# Fitting a nanobody to phosphatase NudJ

A tryptophan, with its broad aromatic ring, sits on a strand of phosphatase NudJ from Alteromonadales. Together with a neighbouring loop and several charged side chains, it forms the site approached here by a 124-residue nanobody. All structures and binding outcomes below are computed, and none is measured.

Target sequence: MQERYRPNVTVAAVVHYKGRFLLVEERIDQQIVFNQPAGHIEANESVEQACSRELYEETGIRAQADSLICIYQFQANNNASYLRFTFAIELEALSPIRPQDPQIISAQWLTYDEIKQQQSTHRSPLVMQSIDDYLANKQHDLSILNHDFL

Starting nanobody: QVQLVESGGGLVQTGDSLRLSCAASGRPISSYGMGWFRQAPGKERELVAAIDFDGDDTYYADFAKGRFTISRDNAKNMLYLRMSSLKPEDTAVYYCAANTSLGVITSEEDVNYWGQGTQVTVSS

Backbone model:
């Protein structure tokens, strides 16, 4: 009997302020990688709620998604499969960075060029792709997401 | 990671002016909100002044208002504190500070990187 295909379902936030994007630096298997604030969805929460929760847990910033950039479907190098809901958040004011998750080494505001120069440290190609899609104005109204039946 | 080195401290007389500098290396200062703290002997380290990553917003402690000016030169990777009308109670070690939040530092808890400090001594 064949097991059902069960991709990892994750959320991520492209957070922008005055020409800079927020990335988190984390240690995974003794390697330092950079990613958007991101993580798996959990039971009994909407994908929008998961986005806000992961943002807070990894950076200490409290904000809600403004739009949906894309739902990326991809397969990682270890054959793990992902469905990544990637949101845009445009901040109007800064707040202190205070990661709650001890696996987060830091959160850093980086310019596009700085992020591109560090591309070999990215958790996945989606780190750069998500920012490119944001800059290309590929954003969708959140009304496409319905969680009334949770 | 950024490294911060203060300079410009020294012994001065009451009423004098002094300009502190903080040279940054490793990463551009434009990646950080910046600030100055000071610590007098036997006292807790306290915020003196702070400035956000692009200079649009500043903060001054009450004792510094009207006497001290924080500024930054992102092109030269430098932070400054101009101190005028110095008083004996301004005697302290002054520390350069940076945060990764880009915004104005409000407390020691916001600071990610510290300099080693520069001594300012104001005699009567």
């Amino acid at each position: 009997m064949q097991e059902r295909y069960r991709p990892n379902v994750t959320v991520a936030a492209v957070v922008h302020y005055k020409g800079r994007f927020l990335l988190v630096e984390e240690r995974i298997d003794q390697q330092i990688v950079f990613n958007q604030p991101a993580g798996h969805i959990e039971a009994n929460e909407s994908v929008e709620q998961a986005c806000s929760r992961e943002l807070y847990e990894e950076t200490g910033i409290r904000a809600q998604a403004d739009s949906l950039i894309c739902i990326y479907q991809f397969q990682a190098n270890n054959n793990a499969s992902y469905l990544r809901f990637t949101f845009a958040i445009e901040l109007e004011a800064l707040s202190p960075i205070r990661p709650q998750d001890p696996q987060i080494i830091s959160a850093q505001w980086l310019t596009y060029d700085e992020i591109k120069q560090q591309q070999s440290t990215h958790r996945s190609p989606l780190v750069m792709q998500s920012i490119d899609d944001y800059l290309a104005n590929k954003q969708h109204d959140l009304s496409i997401l319905n969680h009334d039946f949770l | 990671q950024v490294q911060l080195v203060e300079s410009g401290g020294g012994l001065v007389q009451t009423g004098d002016s002094l300009r502190l500098s903080c040279a940054a290396s490793g990463r551009p200062i434009s990646s950080y909100g910046m600030g100055w703290f000071r610590q007098a002997p036997g006292k807790e380290r306290e915020l003196v002044a702070a400035i956000d990553f692009d200079g649009d917003d500043t903060y001054y402690a009450d004792f510094a208002k009207g006497r001290f000016t924080i500024s930054r030169d992102n092109a030269k990777n430098m932070l400054y504190l101009r101190m005028s009308s110095l008083k004996p109670e301004d005697t302290a070690v002054y520390y350069c500070a940076a945060n990764t939040s880009l915004g104005v530092i409000t407390s020691e808890e916001d600071v990610n990187y510290w300099g080693q400090g520069t001594q300012v001594t104001v005699s009567s």

Numbering runs sequentially along each chain, without an antibody scheme. Every replacement is in the nanobody, and each trial is compared with the baseline, the best design so far.

At the start, Arg27 in the nanobody's CDR1 loop hydrogen-bonds to target Gln108 and forms a salt bridge with Glu114, while Ser30 makes a backbone hydrogen bond with target Arg20. In CDR2, Phe53 rests against target Lys18 and Arg20, and Asp54 and Asp56 pair with that lysine. In CDR3, Thr100 and Ser101 hydrogen-bond to the backbone of target Ala107 and Ile97, respectively. Leu102 meets target Arg20, Leu94 and Trp109, and Asp110 pairs with target Arg98.

## Trial 1

What do Thr100Ala and Glu109Ser in CDR3 do?

The variant scores level with the baseline and is not kept. Alanine lacks threonine's hydroxyl, so the hydrogen bond to target Ala107 disappears, while position 109 only grazes target Arg98 either way. Nanobody Ser101 and Asp110 also lose some packing. The contacts do not explain why these losses cost nothing overall.

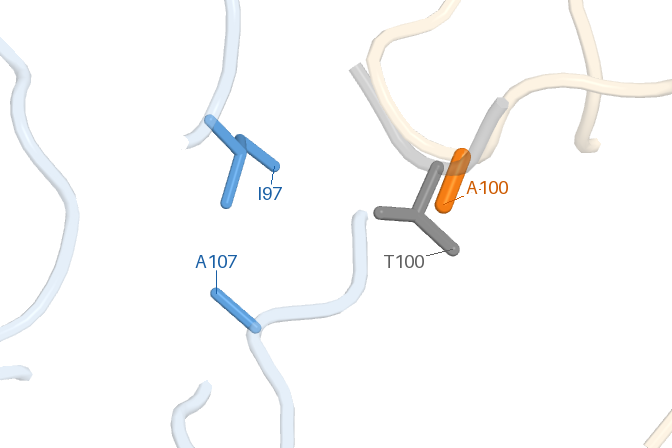
Thr100Ala near target Ile97 and Ala107, with the old side chain gray, the new one orange and target residues blue. Dashes in these pictures mark polar contacts in a single prediction; the discussion ignores those that don't recur across predictions.

## Trial 2

How does the nanobody fare with Phe53Trp and Asp56Ser in CDR2, plus Ile105Leu and Asp110Asn in CDR3?

It is predicted to bind more weakly, and the baseline stands. No reliable pose emerges, so the new contacts are unknown. Removing both aspartates gives up salt bridges to target Lys18 and Arg98, a plausible cost, but the four replacements cannot be separated.

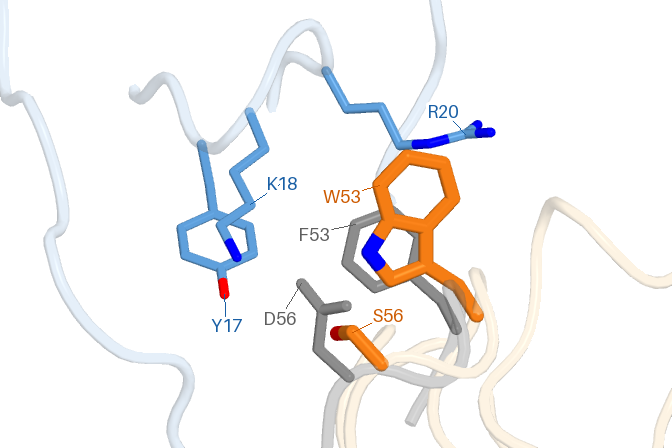
Phe53Trp and Asp56Ser beside target Tyr17, Lys18 and Arg20.

## Trial 3

What follows from Thr100Asn alone in CDR3?

This design scores above the baseline and takes its place. Threonine's hydrogen bond to target Ala107 gives way to light contact with Ile97, Ala107 and Trp109. Asparagine's polar amide could suit a spot beside exposed backbone, but the modelled contacts do not account for the gain.

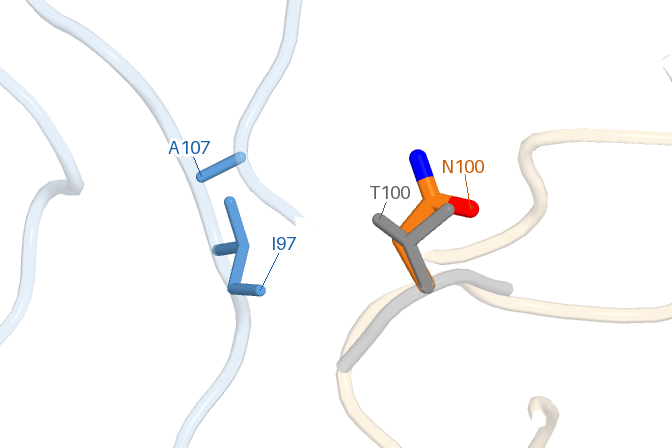
Thr100Asn next to target Ile97 and Ala107.

## Trial 4

What is the effect of Ser30Ile in CDR1 with Leu102Tyr in CDR3?

Predicted binding is far weaker, and both are dropped. In the baseline, Ser30 bonds with target Arg20, and Leu102 nestles against Arg20, Leu94 and Trp109. The variant cannot be placed with confidence. Either branched isoleucine or tyrosine's long ring might crowd this part of the site.

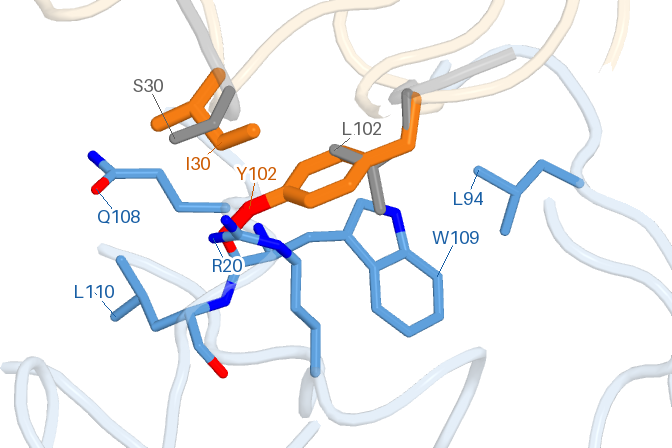
Leu102Tyr and Ser30Ile among target Arg20, Leu94, Gln108, Trp109 and Leu110.

## Trial 5

Where do Phe53Leu in CDR2 and Asp110Tyr in CDR3 leave the design?

It scores far below the baseline, which is retained. Phe53 lies against target Tyr17, Lys18 and Arg20, while Asp110 touches target Pro96 and pairs with Arg98. Losing the flat ring, the negative charge or both could be responsible, and there is no dependable pose to decide from.

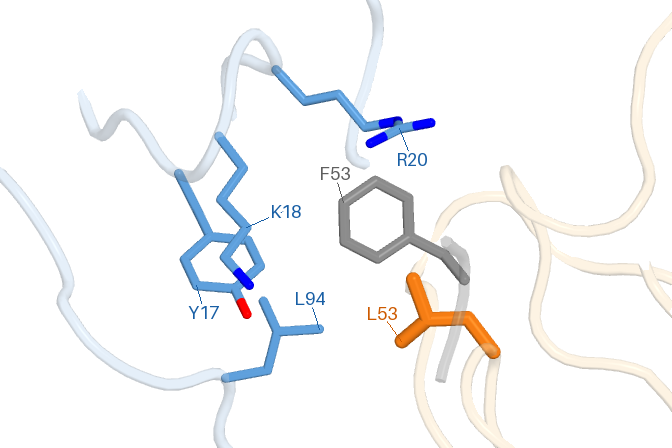
Phe53Leu with target Tyr17, Lys18, Arg20 and Leu94.

## Trial 6

What happens when Phe53Trp and Asp110Asn return without their partners from trial 2?

The pair is predicted to bind much more weakly and is discarded. Again the pose is uncertain. Tryptophan may be too large beside target Arg20, and asparagine, though shaped like aspartate, cannot form the salt bridge with target Arg98.

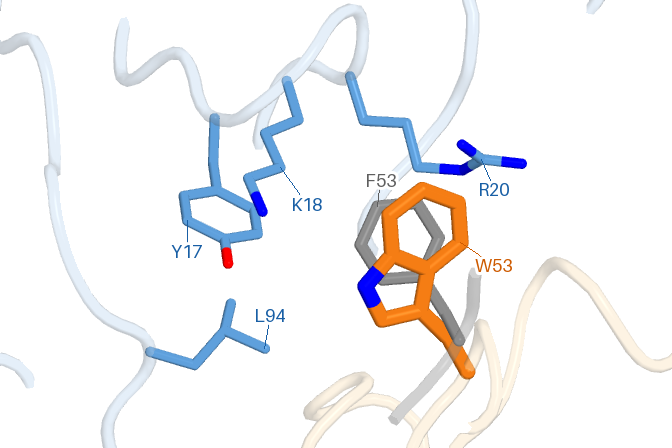
Phe53Trp facing target Tyr17, Lys18, Arg20 and Leu94.

## Trial 7

How do Ser30Tyr in CDR1 and Phe53Met in CDR2 compare with the baseline?

They score far below it, so neither stays. Both original residues contact target Arg20. One replacement adds a bulky ring and the other swaps a ring for a flexible chain, which together may disturb the fit around that arginine. No trustworthy pose shows how.

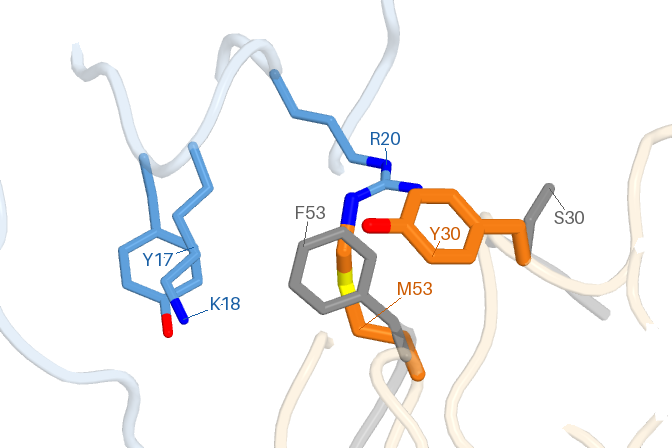
Phe53Met and Ser30Tyr around target Tyr17, Lys18 and Arg20.

## Trial 8

What does Ser30Tyr do by itself?

It is predicted to bind more weakly and is set aside. The backbone hydrogen bond with target Arg20 survives, so the contacts give no clear cause, though tyrosine's bulk is a candidate. The larger drop in trial 7 suggests that Phe53Met adds a cost there.

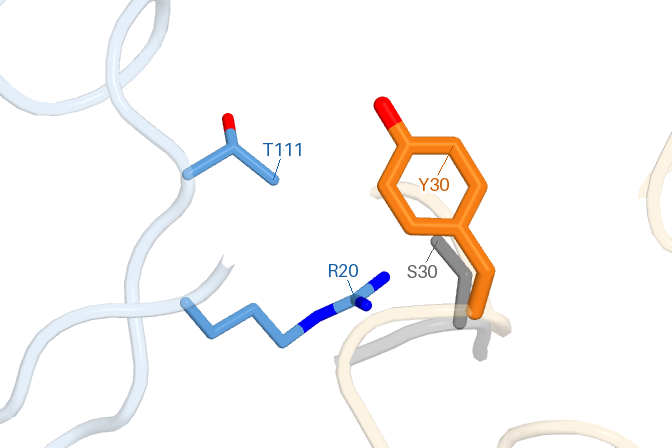
Ser30Tyr near target Arg20 and Thr111.

## Trial 9

What comes of Gly103Ile and Ser107Lys in CDR3?

The nanobody is predicted to bind more tightly, and both enter the baseline. Glycine only brushes target Leu94, whereas isoleucine packs against Leu94 and Pro96, a nonpolar surface suited to its hydrocarbon side chain. The new lysine brings positive charge close to target Arg98, and nanobody Asp56 loses its salt bridge to target Lys18. The added packing probably outweighs these drawbacks, although neither replacement is tested alone.

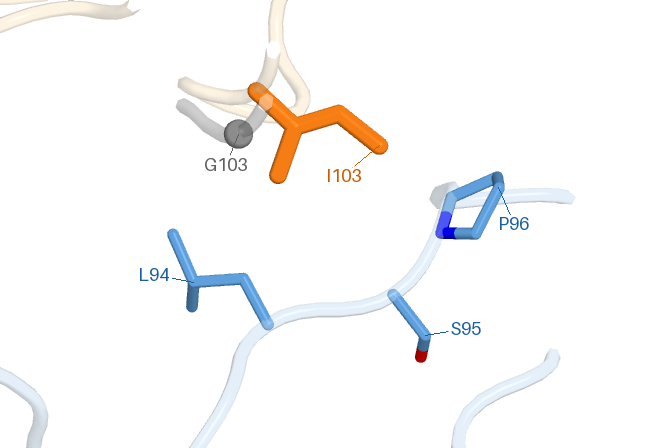
Gly103Ile against target Leu94, Ser95 and Pro96.

## Trial 10

How does the design respond to Ser30Asn in CDR1 and Asn112His in CDR3?

It scores above the baseline, and both are carried forward. Position 30 keeps its backbone hydrogen bond with target Arg20. Position 112, previously without a steady partner, now packs against target Ile97 and hydrogen-bonds to its backbone, a double role that suits histidine's polar ring. This is the likelier source of the gain, which comes despite nanobody Ser31 losing a hydrogen bond to target Glu114.

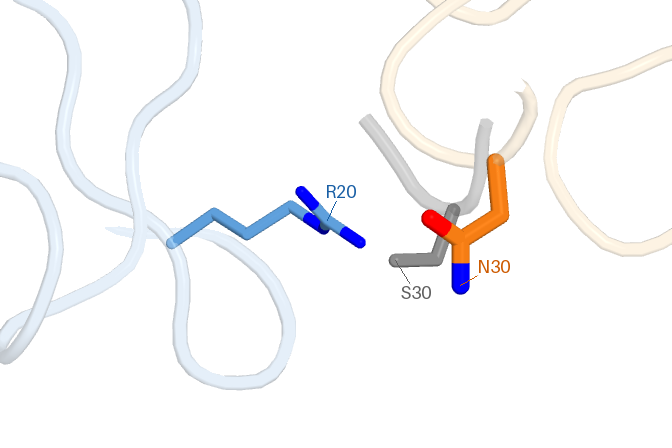
Ser30Asn beside target Arg20.

## Trial 11

What results from Phe53His in CDR2 with Val104Pro and Ile105Pro in CDR3?

Predicted binding is tighter, making this the baseline. Histidine touches target Arg20 more lightly than phenylalanine does, and positions 104 and 105 have no steady target contact before or after. Elsewhere, nanobody Glu109 gains a salt bridge with target Arg98. Proline restricts backbone motion, so the pair may hold CDR3 in a useful shape, but the credit belongs to all three together.

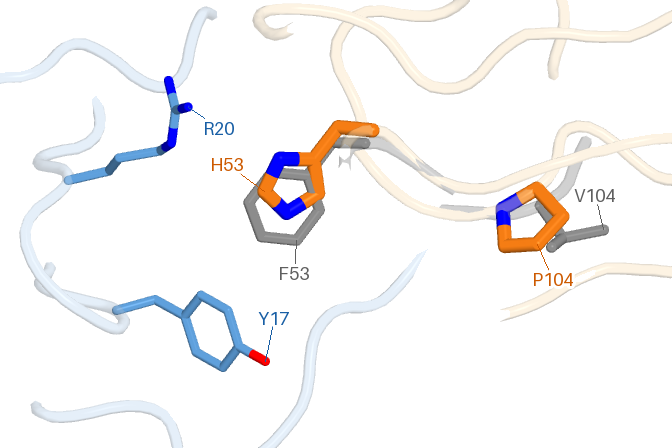
Phe53His and Val104Pro, shown with target Tyr17 and Arg20.

## Trial 12

What does Asn100Val in CDR3 change?

The variant scores far below the baseline and is not adopted. In the current baseline, Asn100 hydrogen-bonds to the backbone of target Ala107. Valine packs against target Ile97 and Ala107 but cannot supply that bond, and nanobody Arg27 loses its bond to the backbone of target Trp109. Since alanine is tolerated in trial 1, lost polarity is probably not the whole story, and nonpolar bulk may fit poorly here.

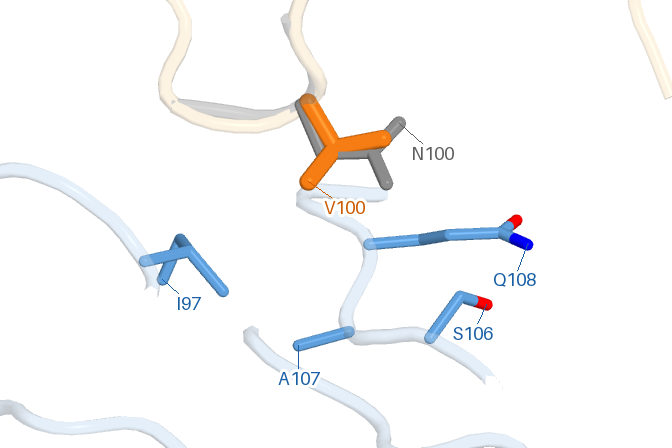
Asn100Val among target Ile97, Ser106, Ala107 and Gln108.

## Trial 13

How do Ser31Glu, His53Gln and Ser101Met, one in each CDR, turn out?

Binding is predicted to be far weaker, leaving the baseline unchanged, and no convincing pose is found. Ser101 fits against target Pro96 and Ile97 and bonds to the latter's backbone, so a long methionine may be hard to accommodate. Glutamate at 31 could also repel target Glu114. His53 has only a faint contact with target Arg20 to lose.

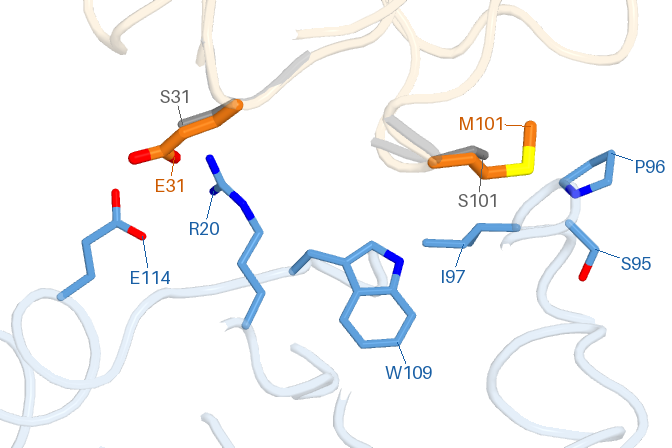
Ser101Met and Ser31Glu laid onto the earlier design's pose, with target Arg20, Pro96, Ile97, Trp109 and Glu114.

## Trial 14

What about Asn30Ala in CDR1 alongside Ser101Thr, Leu102Ile and Asp110Ala in CDR3?

This combination scores far below the baseline and is abandoned. Its pose is unresolved. Threonine and isoleucine both branch close to the backbone, which may upset the fit against target Ile97, Leu94 and Trp109. Alanine at 110 also removes a charge partner for target Arg98, so no single cause can be named.

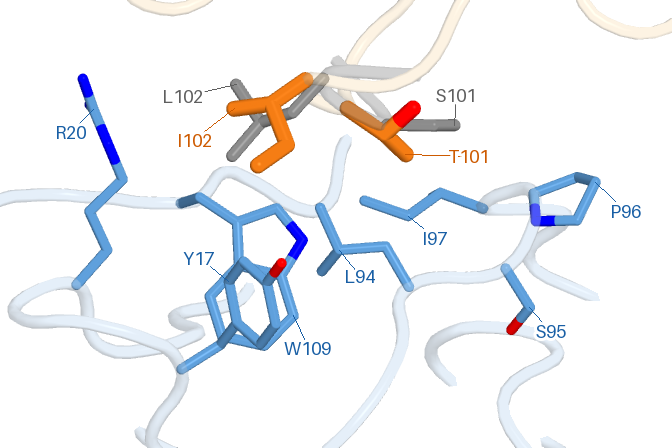
Ser101Thr and Leu102Ile laid onto the earlier design's pose, near target Leu94, Pro96, Ile97 and Trp109.

## Trial 15

What is the outcome of Pro28Ala and Asn30Ser in CDR1?

Predicted binding is about the same, so the baseline holds. Position 28 has no steady target contact in either form, and position 30 goes from a backbone hydrogen bond with target Arg20 to a glancing touch. That bond appears dispensable in this setting.

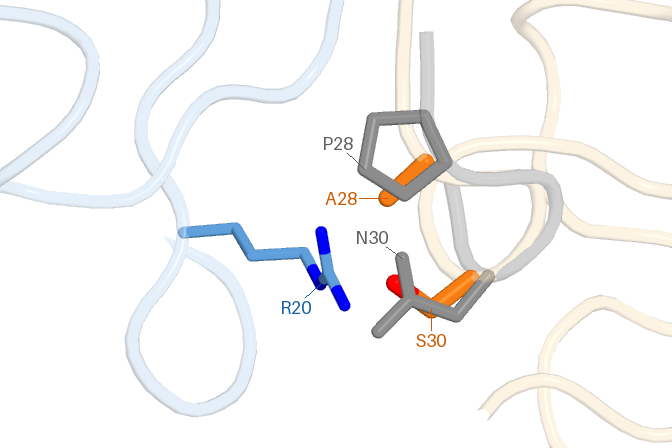
Asn30Ser and Pro28Ala, with target Arg20.

## Trial 16

How does His53Asp in CDR2 perform with Leu102Pro, Ile103Phe and Asp110Ser in CDR3?

The design is predicted to bind far more weakly, and none of the four is kept. Leu102 and Ile103 together cover target Leu94, Ser95, Pro96 and Trp109. Proline shortens one side chain and phenylalanine enlarges the other, while serine cannot form a salt bridge with target Arg98. Without a credible pose, these remain possible causes only.

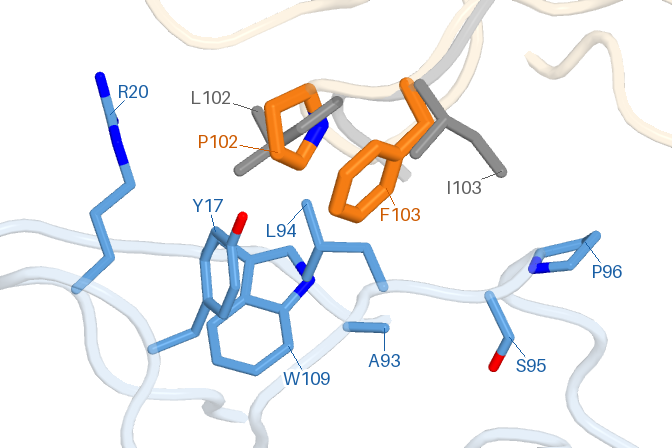
Ile103Phe and Leu102Pro laid onto the earlier design's pose, by target Leu94, Ser95, Pro96 and Trp109.

## Trial 17

What do Asn100Ala and Asp110Asn in CDR3 do together?

They score far below the baseline and are left behind. No pose is well supported, but the pair removes the groups that bond to target Ala107 and pair with target Arg98. Alanine's earlier tolerance points toward Asp110Asn, though that comparison involves a different baseline.

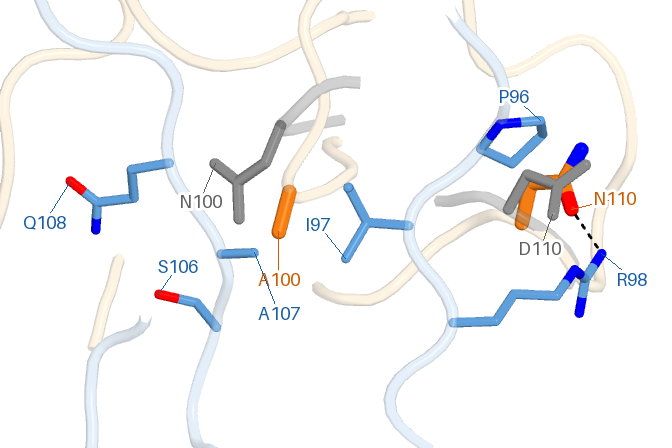
Asn100Ala and Asp110Asn near target Pro96, Ile97, Arg98 and Ala107.

## Trial 18

What happens with Pro28Ala, Ile29Leu, Asn30Ser and Tyr32Phe, all in CDR1?

The variant is predicted to bind more tightly and becomes the baseline. Positions 28, 29 and 32 make no steady target contact, and Ser30 retains the backbone bond with target Arg20. Nanobody Arg27 now packs against target Gln108, giving up its bonds to Trp109 and Glu114. Comparison with trial 15 implicates Ile29Leu, Tyr32Phe or both, perhaps through a reshaped loop.

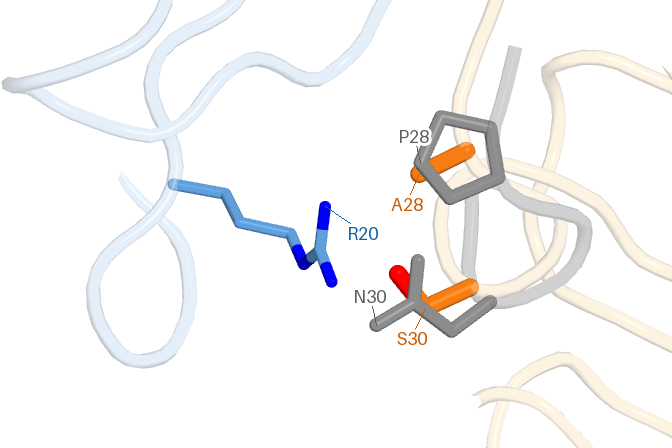
Asn30Ser and Pro28Ala close to target Arg20.

## What this target wants from a binder

The design from trial 18 is the best overall, scoring far above the start with a confidently predicted interface.

Final nanobody: QVQLVESGGGLVQTGDSLRLSCAASGRALSSFGMGWFRQAPGKERELVAAIDHDGDDTYYADFAKGRFTISRDNAKNMLYLRMSSLKPEDTAVYYCAANNSLIPPTKEEDVHYWGQGTQVTVSS

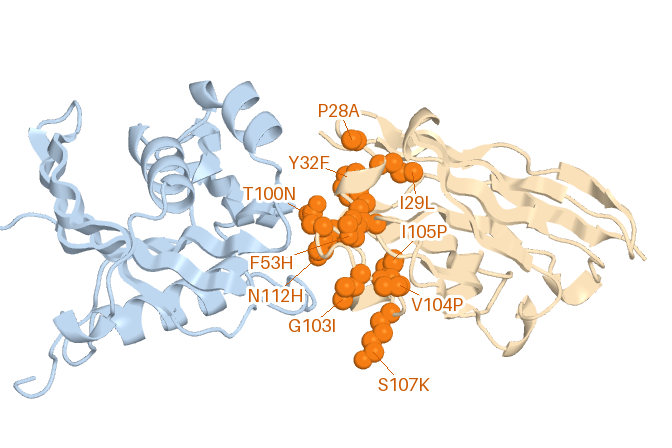
The whole final complex, with the target pale blue, the nanobody pale orange and side chains that differ from the start as orange spheres.

The predictions favor a CDR3 that follows the target loop from Leu94 to Arg98. Nanobody Leu102 and Ile103 provide medium-sized nonpolar side chains for target Leu94, Pro96 and Trp109. Small, polar Ser101 and the ring of His112 bond to the backbone of target Ile97, while acidic Glu109 and Asp110 pair with target Arg98. Asparagine is the favored residue at nanobody position 100, and prolines at 104 and 105 may support the loop.

In CDR1, the predictions favor Arg27 against target Gln108 and a compact serine or asparagine at position 30, beside target Arg20. The starting salt bridges to target Lys18 and Glu114 appear dispensable.

The clearest things to avoid are valine at nanobody position 100 and tyrosine at 30, each tested alone. Every variant that replaces Ser101, Leu102 or Asp110 also scores below its baseline, though always alongside other changes, so the predictions favor leaving those three in place.